Editing a minibinder against translation initiation factor 1A

Translation initiation factor 1A is a small protein that helps the ribosome begin protein synthesis. The site considered here spans loops, strands and a helix, and mixes charged side chains with aromatic rings. A helical minibinder of 89 residues meets it with its second and third helices.

Target sequence: MGKKLVKNEGDILGRMLMPNRNDILGIVDKNFGYTRMSVHCQDGFKRLCRIRGKMKKRNWVREGDVVLISPWDFEYEAKGDIIFRYTQNQAYWLRDKGYLKIG

Starting binder: DRELEEFFDRIMRRINRDAARAIEAGDFSEEAIDEMDEKLYRALDEFLEFWARNKHRSEAFLREFARKFRAVEERGAEIMAELLRRANQ

A model of the two together, with the target as the first chain:
Amino acid sequence: MGKKLVKNEGDILGRMLMPNRNDILGIVDKNFGYTRMSVHCQDGFKRLCRIRGKMKKRNWVREGDVVLISPWDFEYEAKGDIIFRYTQNQAYWLRDKGYLKIG
Amino acid sequence: DRELEEFFDRIMRRINRDAARAIEAGDFSEEAIDEMDEKLYRALDEFLEFWARNKHRSEAFLREFARKFRAVEERGAEIMAELLRRANQ
């Protein structure tokens, strides 16, 4: 099941200016195989995150990519879903504007 | 808790049936495997919804929920490993 973001990488400013209060920026650390990645999140936690929808293919999300994480309500500090992958230009914008503080 | 046990049993029966049907269909394309993965993801989503409705219950309930959630996760991983193995035959 896709969240509101599955299909659209072109909505750069709208998405970055309105991150959900519960969503967290992160940088992909390690790829553990099909649909699972370790993400270093901006709130300090390292989460094992699921990849959903079109992002499931490895060539969409790679180690070093900046992603948006929706933490699970259960095991909040350890688990989450990757709901968006930022392009290099989007990651630069996030960093330039002070939203992305890790990496 | 009887409600959690019945919920867990229902979910486990469903994912096992879905897995058996996927294997019987013999279609191990990327699309078919992704479809099964989304069904497993939905099962976990239902557990998270159950958690959201019940997260203020006793520590015993929370421990039991965690154990059953892990069991569903582990079964899902087994199912996906089997499908991927067959895709590589």

Every structure and effect described here comes from comparing computed models, and none has been measured. Each mutant is made from the best design so far, called the template, and is judged against it.

Introducing Ile33→Met and Glu73→Arg into the binder sharply lowers its predicted affinity. In the template, Ile33 on helix 2 only grazes target Tyr34, while Glu73 on helix 3 forms a salt bridge with target Lys79. The mutant cannot be placed reliably on the target. Putting a positive charge beside a lysine is a plausible cause, though the pair does not separate the two edits.

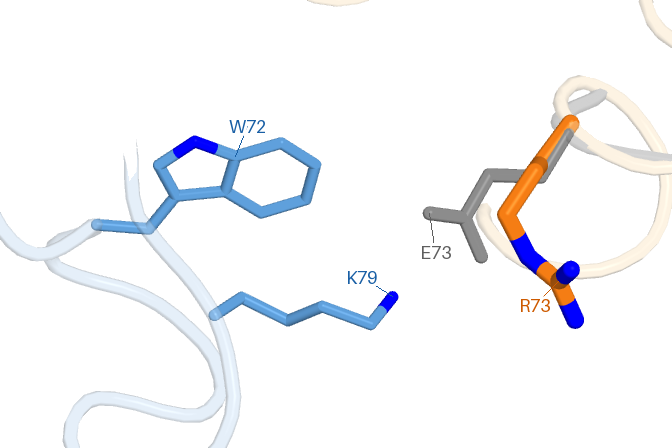
Glu73→Arg laid onto the template's pose, with the old side chain gray, the new one orange, and target Trp72 and Lys79 blue. The close-ups each come from a single predicted structure, whose polar contacts are dashed; the description keeps to bonds found in a majority of the models.

Predicted binding strength for the Asp34→Tyr mutant seems level with the template. This helix 2 position gives up a hydrogen bond to the target's own Tyr34, and the new ring rests against target Lys57. One contact may offset the other, and the template keeps aspartate.

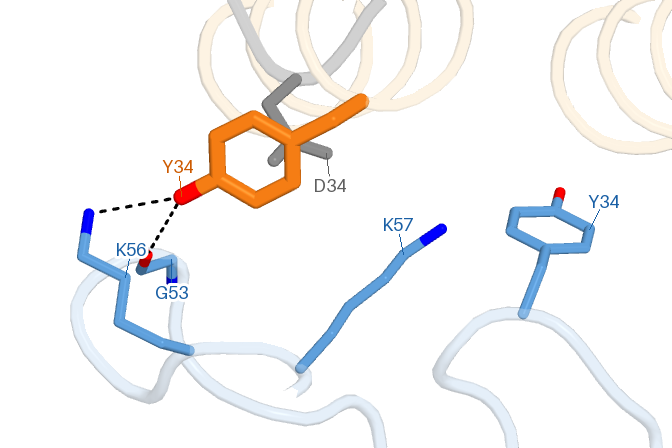
Asp34→Tyr beside target Tyr34, Lys56 and Lys57.

The Glu73→Leu mutant is modelled as a far worse binder than the template. Leucine cannot form the salt bridge to target Lys79, and no dependable bound arrangement emerges. With only one edit involved, this suggests that the acid at binder position 73 matters in itself.

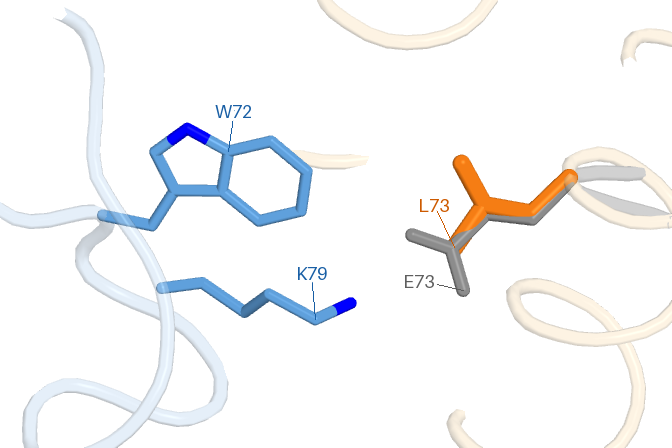
Glu73→Leu laid onto the template's pose, near target Trp72 and Lys79.

Making Glu38→Gln and Met80→Ile together keeps predicted affinity about where it is. On helix 2, position 38 trades its salt bridge with target Lys56 for a faint touch on Gly53. On helix 3, isoleucine lies against target Tyr34 as methionine does. Elsewhere, binder Tyr41 and Trp51 gain hydrogen bonds while Asp37 and Asp45 lose salt bridges. The changes appear to cancel, and neither edit is kept.

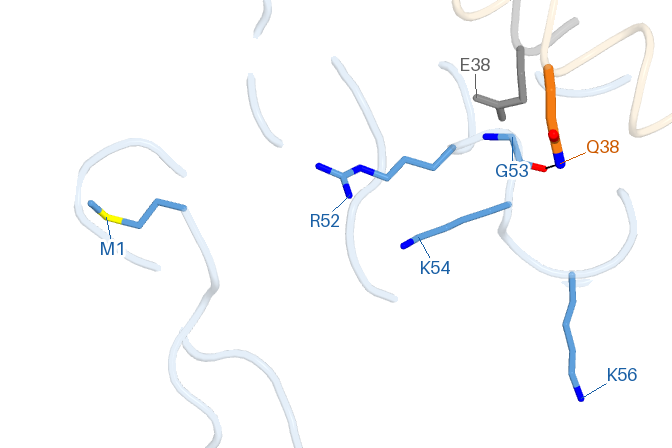
Glu38→Gln with target Arg52, Gly53 and Lys56.

Computed binding strength for Ala66→Ile is far lower than for the template. Ala66 sits on helix 3 directly against target Phe74, and the mutant has no trustworthy fit to the target. A bulky, branched side chain probably crowds a spot where the ring approaches the helix closely.

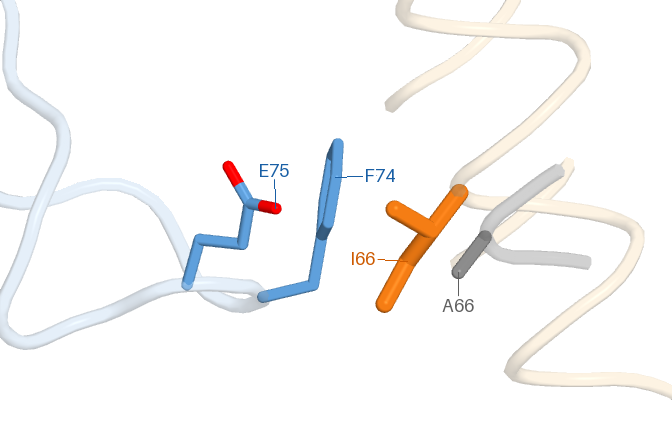
Ala66→Ile next to target Phe74 and Glu75.

The Asp34→Glu mutant is predicted to be about as good a binder as the template. The longer acid exchanges the hydrogen bond with target Tyr34 for contact with Lys57, much as tyrosine does. The position seems tolerant of quite different side chains, and aspartate stays.

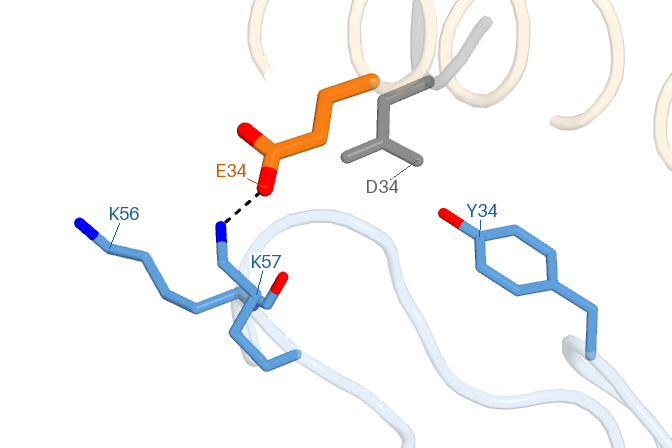
Asp34→Glu among target Tyr34, Lys56 and Lys57.

Introducing Ala22→Gln leaves the expected affinity essentially unchanged. Neither residue makes lasting contact with the target from this spot on helix 1. Binder Ile33, Asp37 and Tyr41 pick up contacts in the model, but these bring no clear benefit, and the edit is set aside.

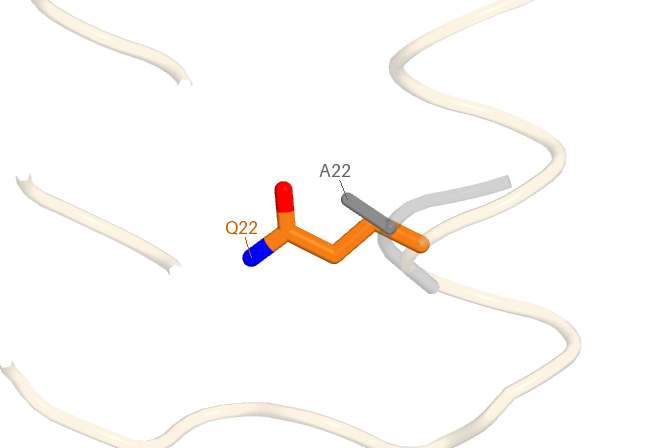
Ala22→Gln with the old binder laid onto the new pose and no target residue close enough to draw.

Predicted binding for Phe69→Arg is weaker than for the template. Phe69 on helix 3 nestles against Trp72 and Phe74 in a target loop, whereas the mutant's placement is uncertain. A flexible, charged side chain is likely a poor substitute for a nonpolar ring in this aromatic cluster.

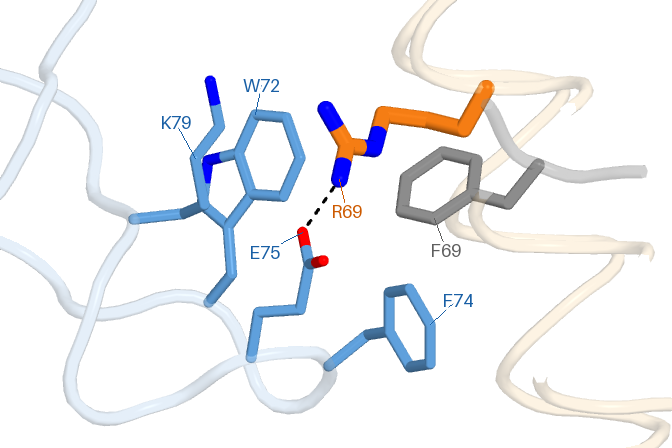
Phe69→Arg with target Trp72, Phe74, Glu75 and Lys79.

The Arg70→His mutant is modelled as a better binder than the template. Arginine on helix 3 only brushes target Glu75, but histidine hydrogen bonds to it, perhaps because the shorter side chain suits the distance. Helix 2 gains contacts too: Ile33 meets target Tyr34, Asp34 forms a salt bridge with target Lys57, and Asp37 hydrogen bonds to target Thr35. This mutant becomes the template.

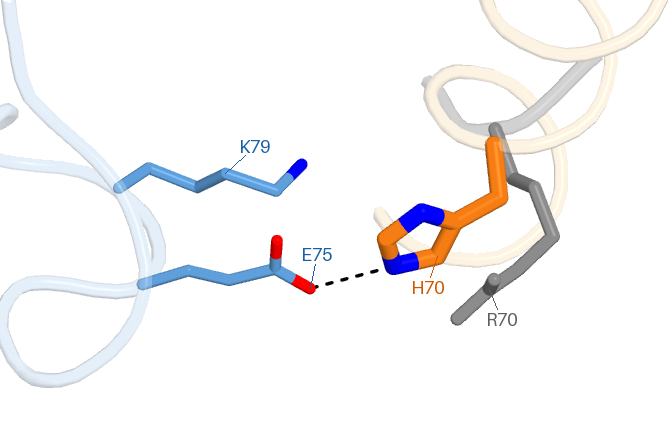
Arg70→His near target Glu75 and Lys79.

Introducing Asp37→Asn raises the binder's predicted affinity. Asp37 on helix 2 touches target Tyr34, pairs with Lys56 and hydrogen bonds to Thr35, and asparagine retains only the Thr35 bond. Target Lys56 also leaves binder Glu38 and pairs with binder Asp34. Removing a charge from this run of acids may let the others find better partners. Asn37 joins His70 in the template.

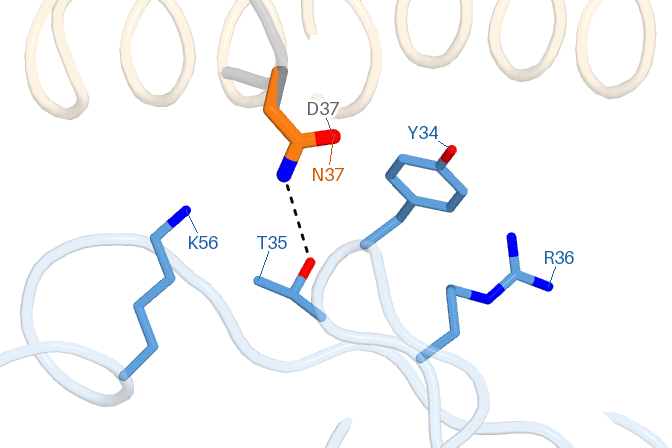
Asp37→Asn with target Tyr34, Thr35, Arg36 and Lys56.

With Glu38→Asp and His70→Phe, computed binding strength falls far below the template's. In the template, Glu38 now reaches target Arg52 and the backbone of Gly53, while the shorter aspartate pairs with Lys56 instead. Phenylalanine still touches target Glu75 but cannot hydrogen bond to it, and binder Tyr41 loses contact with target Arg52. Both edits remove specific polar interactions, so either or both could be responsible.

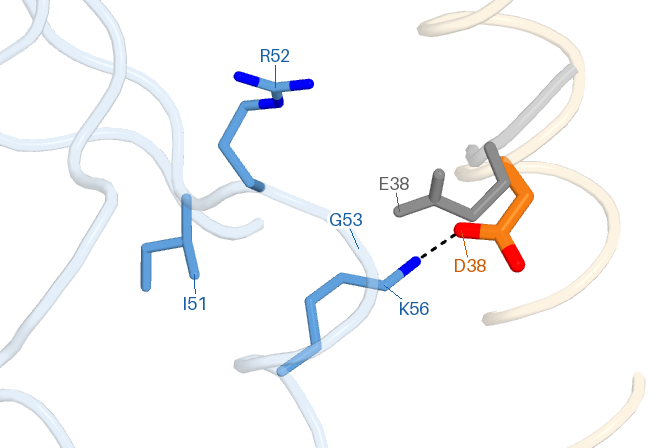
Glu38→Asp beside target Arg52, Gly53 and Lys56.

The Trp51→Glu mutant is expected to be a much poorer binder than the template. Tryptophan on helix 2 lies across target Asp73 and Phe74, whereas glutamate holds no steady contact. Binder Lys55 loses its salt bridge to target Asp73, and binder Asp34 and Glu38 lose polar contacts farther away. The edit removes a broad ring surface and probably adds repulsion from the target's aspartate.

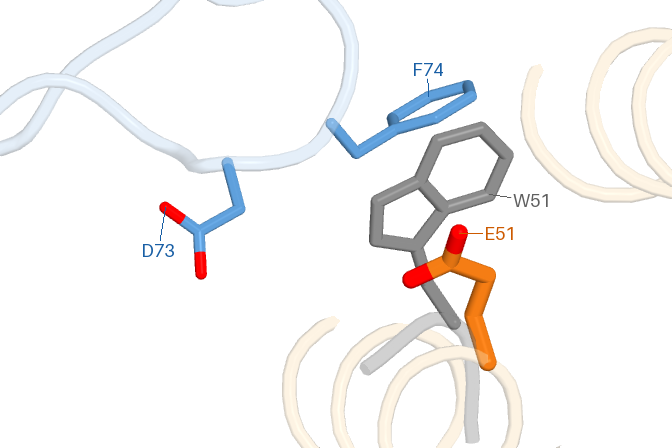
Trp51→Glu with target Asp73 and Phe74.

Putting Arg42→Met into the binder keeps its predicted affinity about the same. Arginine on helix 2 only skims target Arg52, and methionine finds no lasting partner. Binder Glu38 loses its hydrogen bond to target Gly53 at no evident cost. The arginine seems to contribute little, and the template is unchanged.

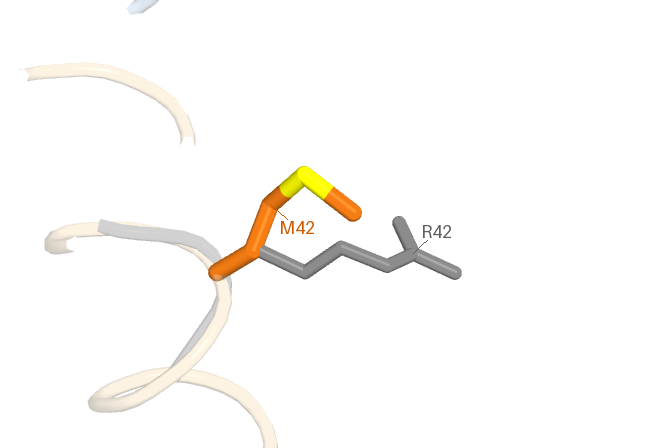
Arg42→Met, with no target residue close enough to draw.

Modelled binding strength for the mutant with Ala66→Leu and Leu84→Ile is lower than for the template. On helix 3, Leu66 touches target Glu75 as well as Phe74, and Ile84 preserves the contact with target Tyr34. However, binder Trp51 parts from target Asp73, and binder Glu38 loses its bonds to target Arg52 and Gly53. Crowding at position 66 would agree with the earlier isoleucine result, although the edit at 84 may contribute.

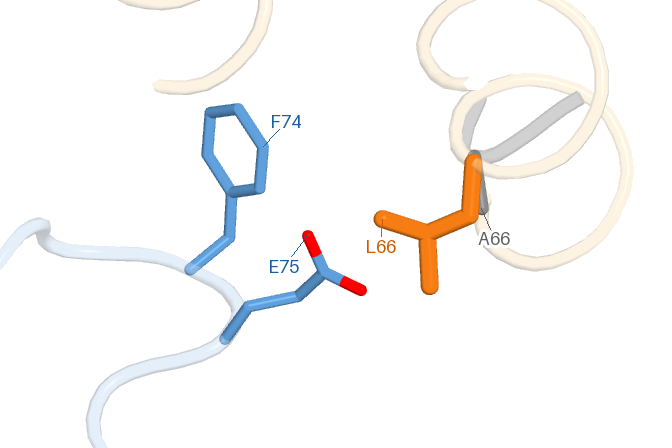
Ala66→Leu next to target Phe74 and Glu75.

The Ala66→Gly mutant is predicted to bind about as well as the template. Without the methyl group, contact with target Phe74 becomes marginal, yet little else seems to follow. Leaving room for the ring may matter more here than touching it. Alanine remains in the template.

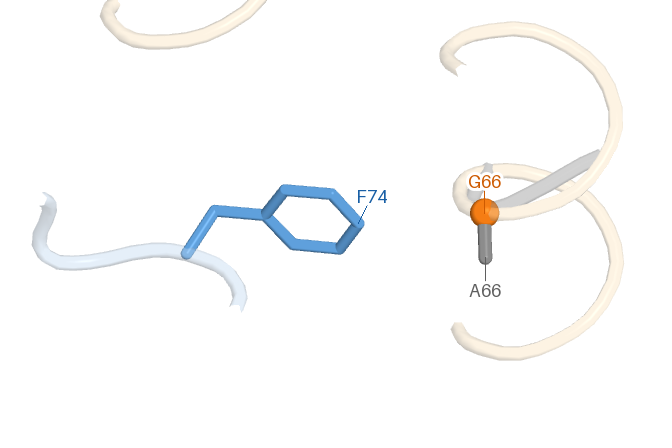
Ala66→Gly beside target Phe74.

Introducing Trp51→Ile greatly lowers the computed affinity. The ring that covers target Asp73 and Phe74 is gone, and the mutant settles into no convincing position. Since both an acid and a nonpolar residue fare badly here, tryptophan's size and flat shape probably count for more than greasiness alone.

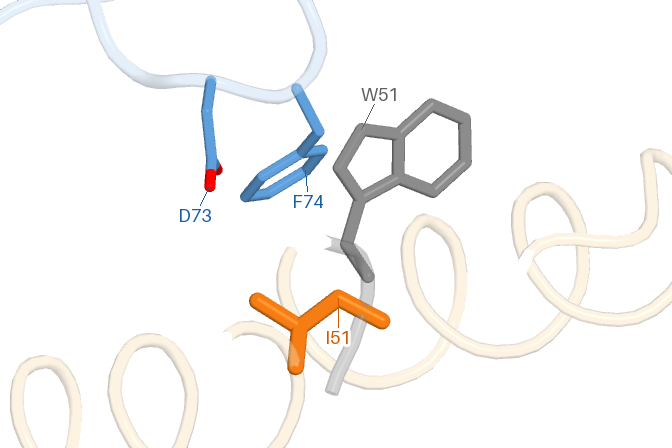
Trp51→Ile with target Asp73 and Phe74.

Predicted binding with Leu48→Tyr and Phe69→Ala is far weaker than for the template. Both original residues sit against target Trp72 and Phe74. Tyr48 on helix 2 still reaches both rings, but Ala69 scarcely meets Phe74, and binder Asp34, Glu38 and Tyr41 lose polar contacts. Loss of the ring at 69 would fit the Phe69→Arg result, though the tyrosine's own effect is unknown.

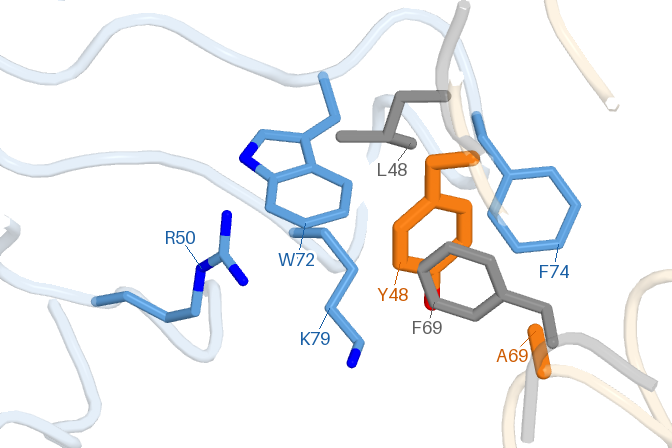
Leu48→Tyr and Phe69→Ala with target Arg50, Trp72, Phe74 and Lys79.

The mutant carrying Arg42→Asp and Phe47→Ala is modelled as a better binder than the template. Where arginine only grazes target Arg52, aspartate forms a salt bridge with it. Position 47, also on helix 2, has no steady target contact before or after. The new charge pair is an appealing explanation, since neutral methionine at 42 brings no gain, but an indirect effect of Ala47 cannot be excluded. Both edits are kept.

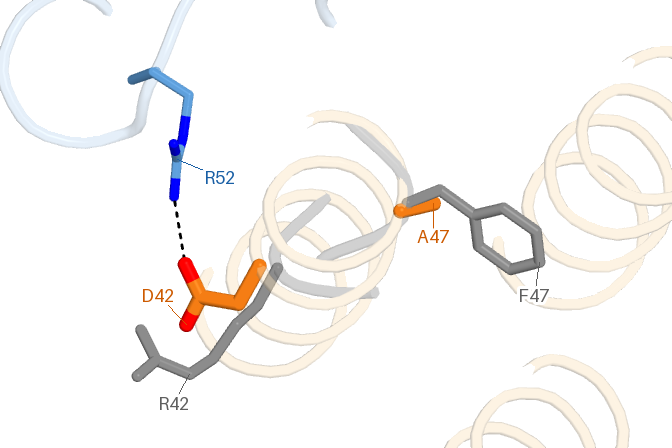
Arg42→Asp and Phe47→Ala with target Arg52.

The best design of the series combines Asp37→Asn, Arg42→Asp, Phe47→Ala and Arg70→His, and is predicted to bind far better than the starting binder, with a confidently modelled interface.

Final binder: DRELEEFFDRIMRRINRDAARAIEAGDFSEEAIDEMNEKLYDALDEALEFWARNKHRSEAFLREFARKFHAVEERGAEIMAELLRRANQ

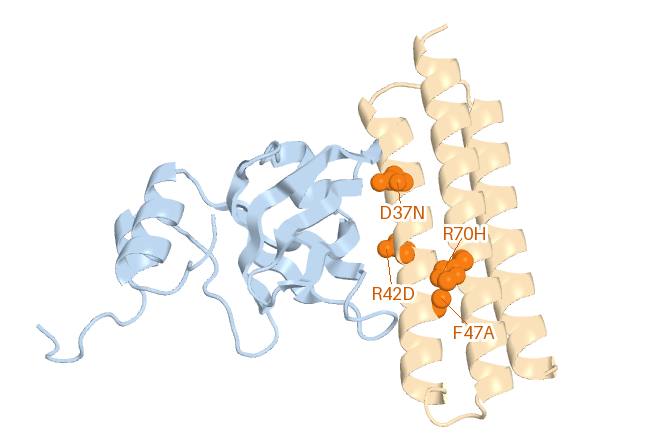
The final complex, with the target pale blue, the binder pale orange, and side chains that differ from the start as orange spheres.

The predictions favor a binder that surrounds the target's Trp72 and Phe74 loop with well-fitted nonpolar side chains. Binder Leu48, Trp51, Phe65 and Phe69 do this job, with aromatic rings preferred at 51 and 69 and a small residue at 66. Binder Met80 and Leu84 supply a separate nonpolar surface for target Tyr34.

Around these patches, the models favor acids facing the target's positive charges: binder Glu73 for target Lys79, Asp34 for target Lys56 and Lys57, and Glu38, Asp42 and Asp45 for target Arg52, with Asp45 also reaching target Arg50. More negative charge is not always preferred, since neutral asparagine at binder position 37, bonded to target Thr35, outranks aspartate. The target's own acids are met by binder His70 at Glu75 and binder Lys55 at Asp73.

On these predictions, the binder edits to avoid are removing the acid at 73, adding bulk at 66, replacing the rings at 51 or 69, and shortening Glu38 while also giving up the hydrogen bond from position 70.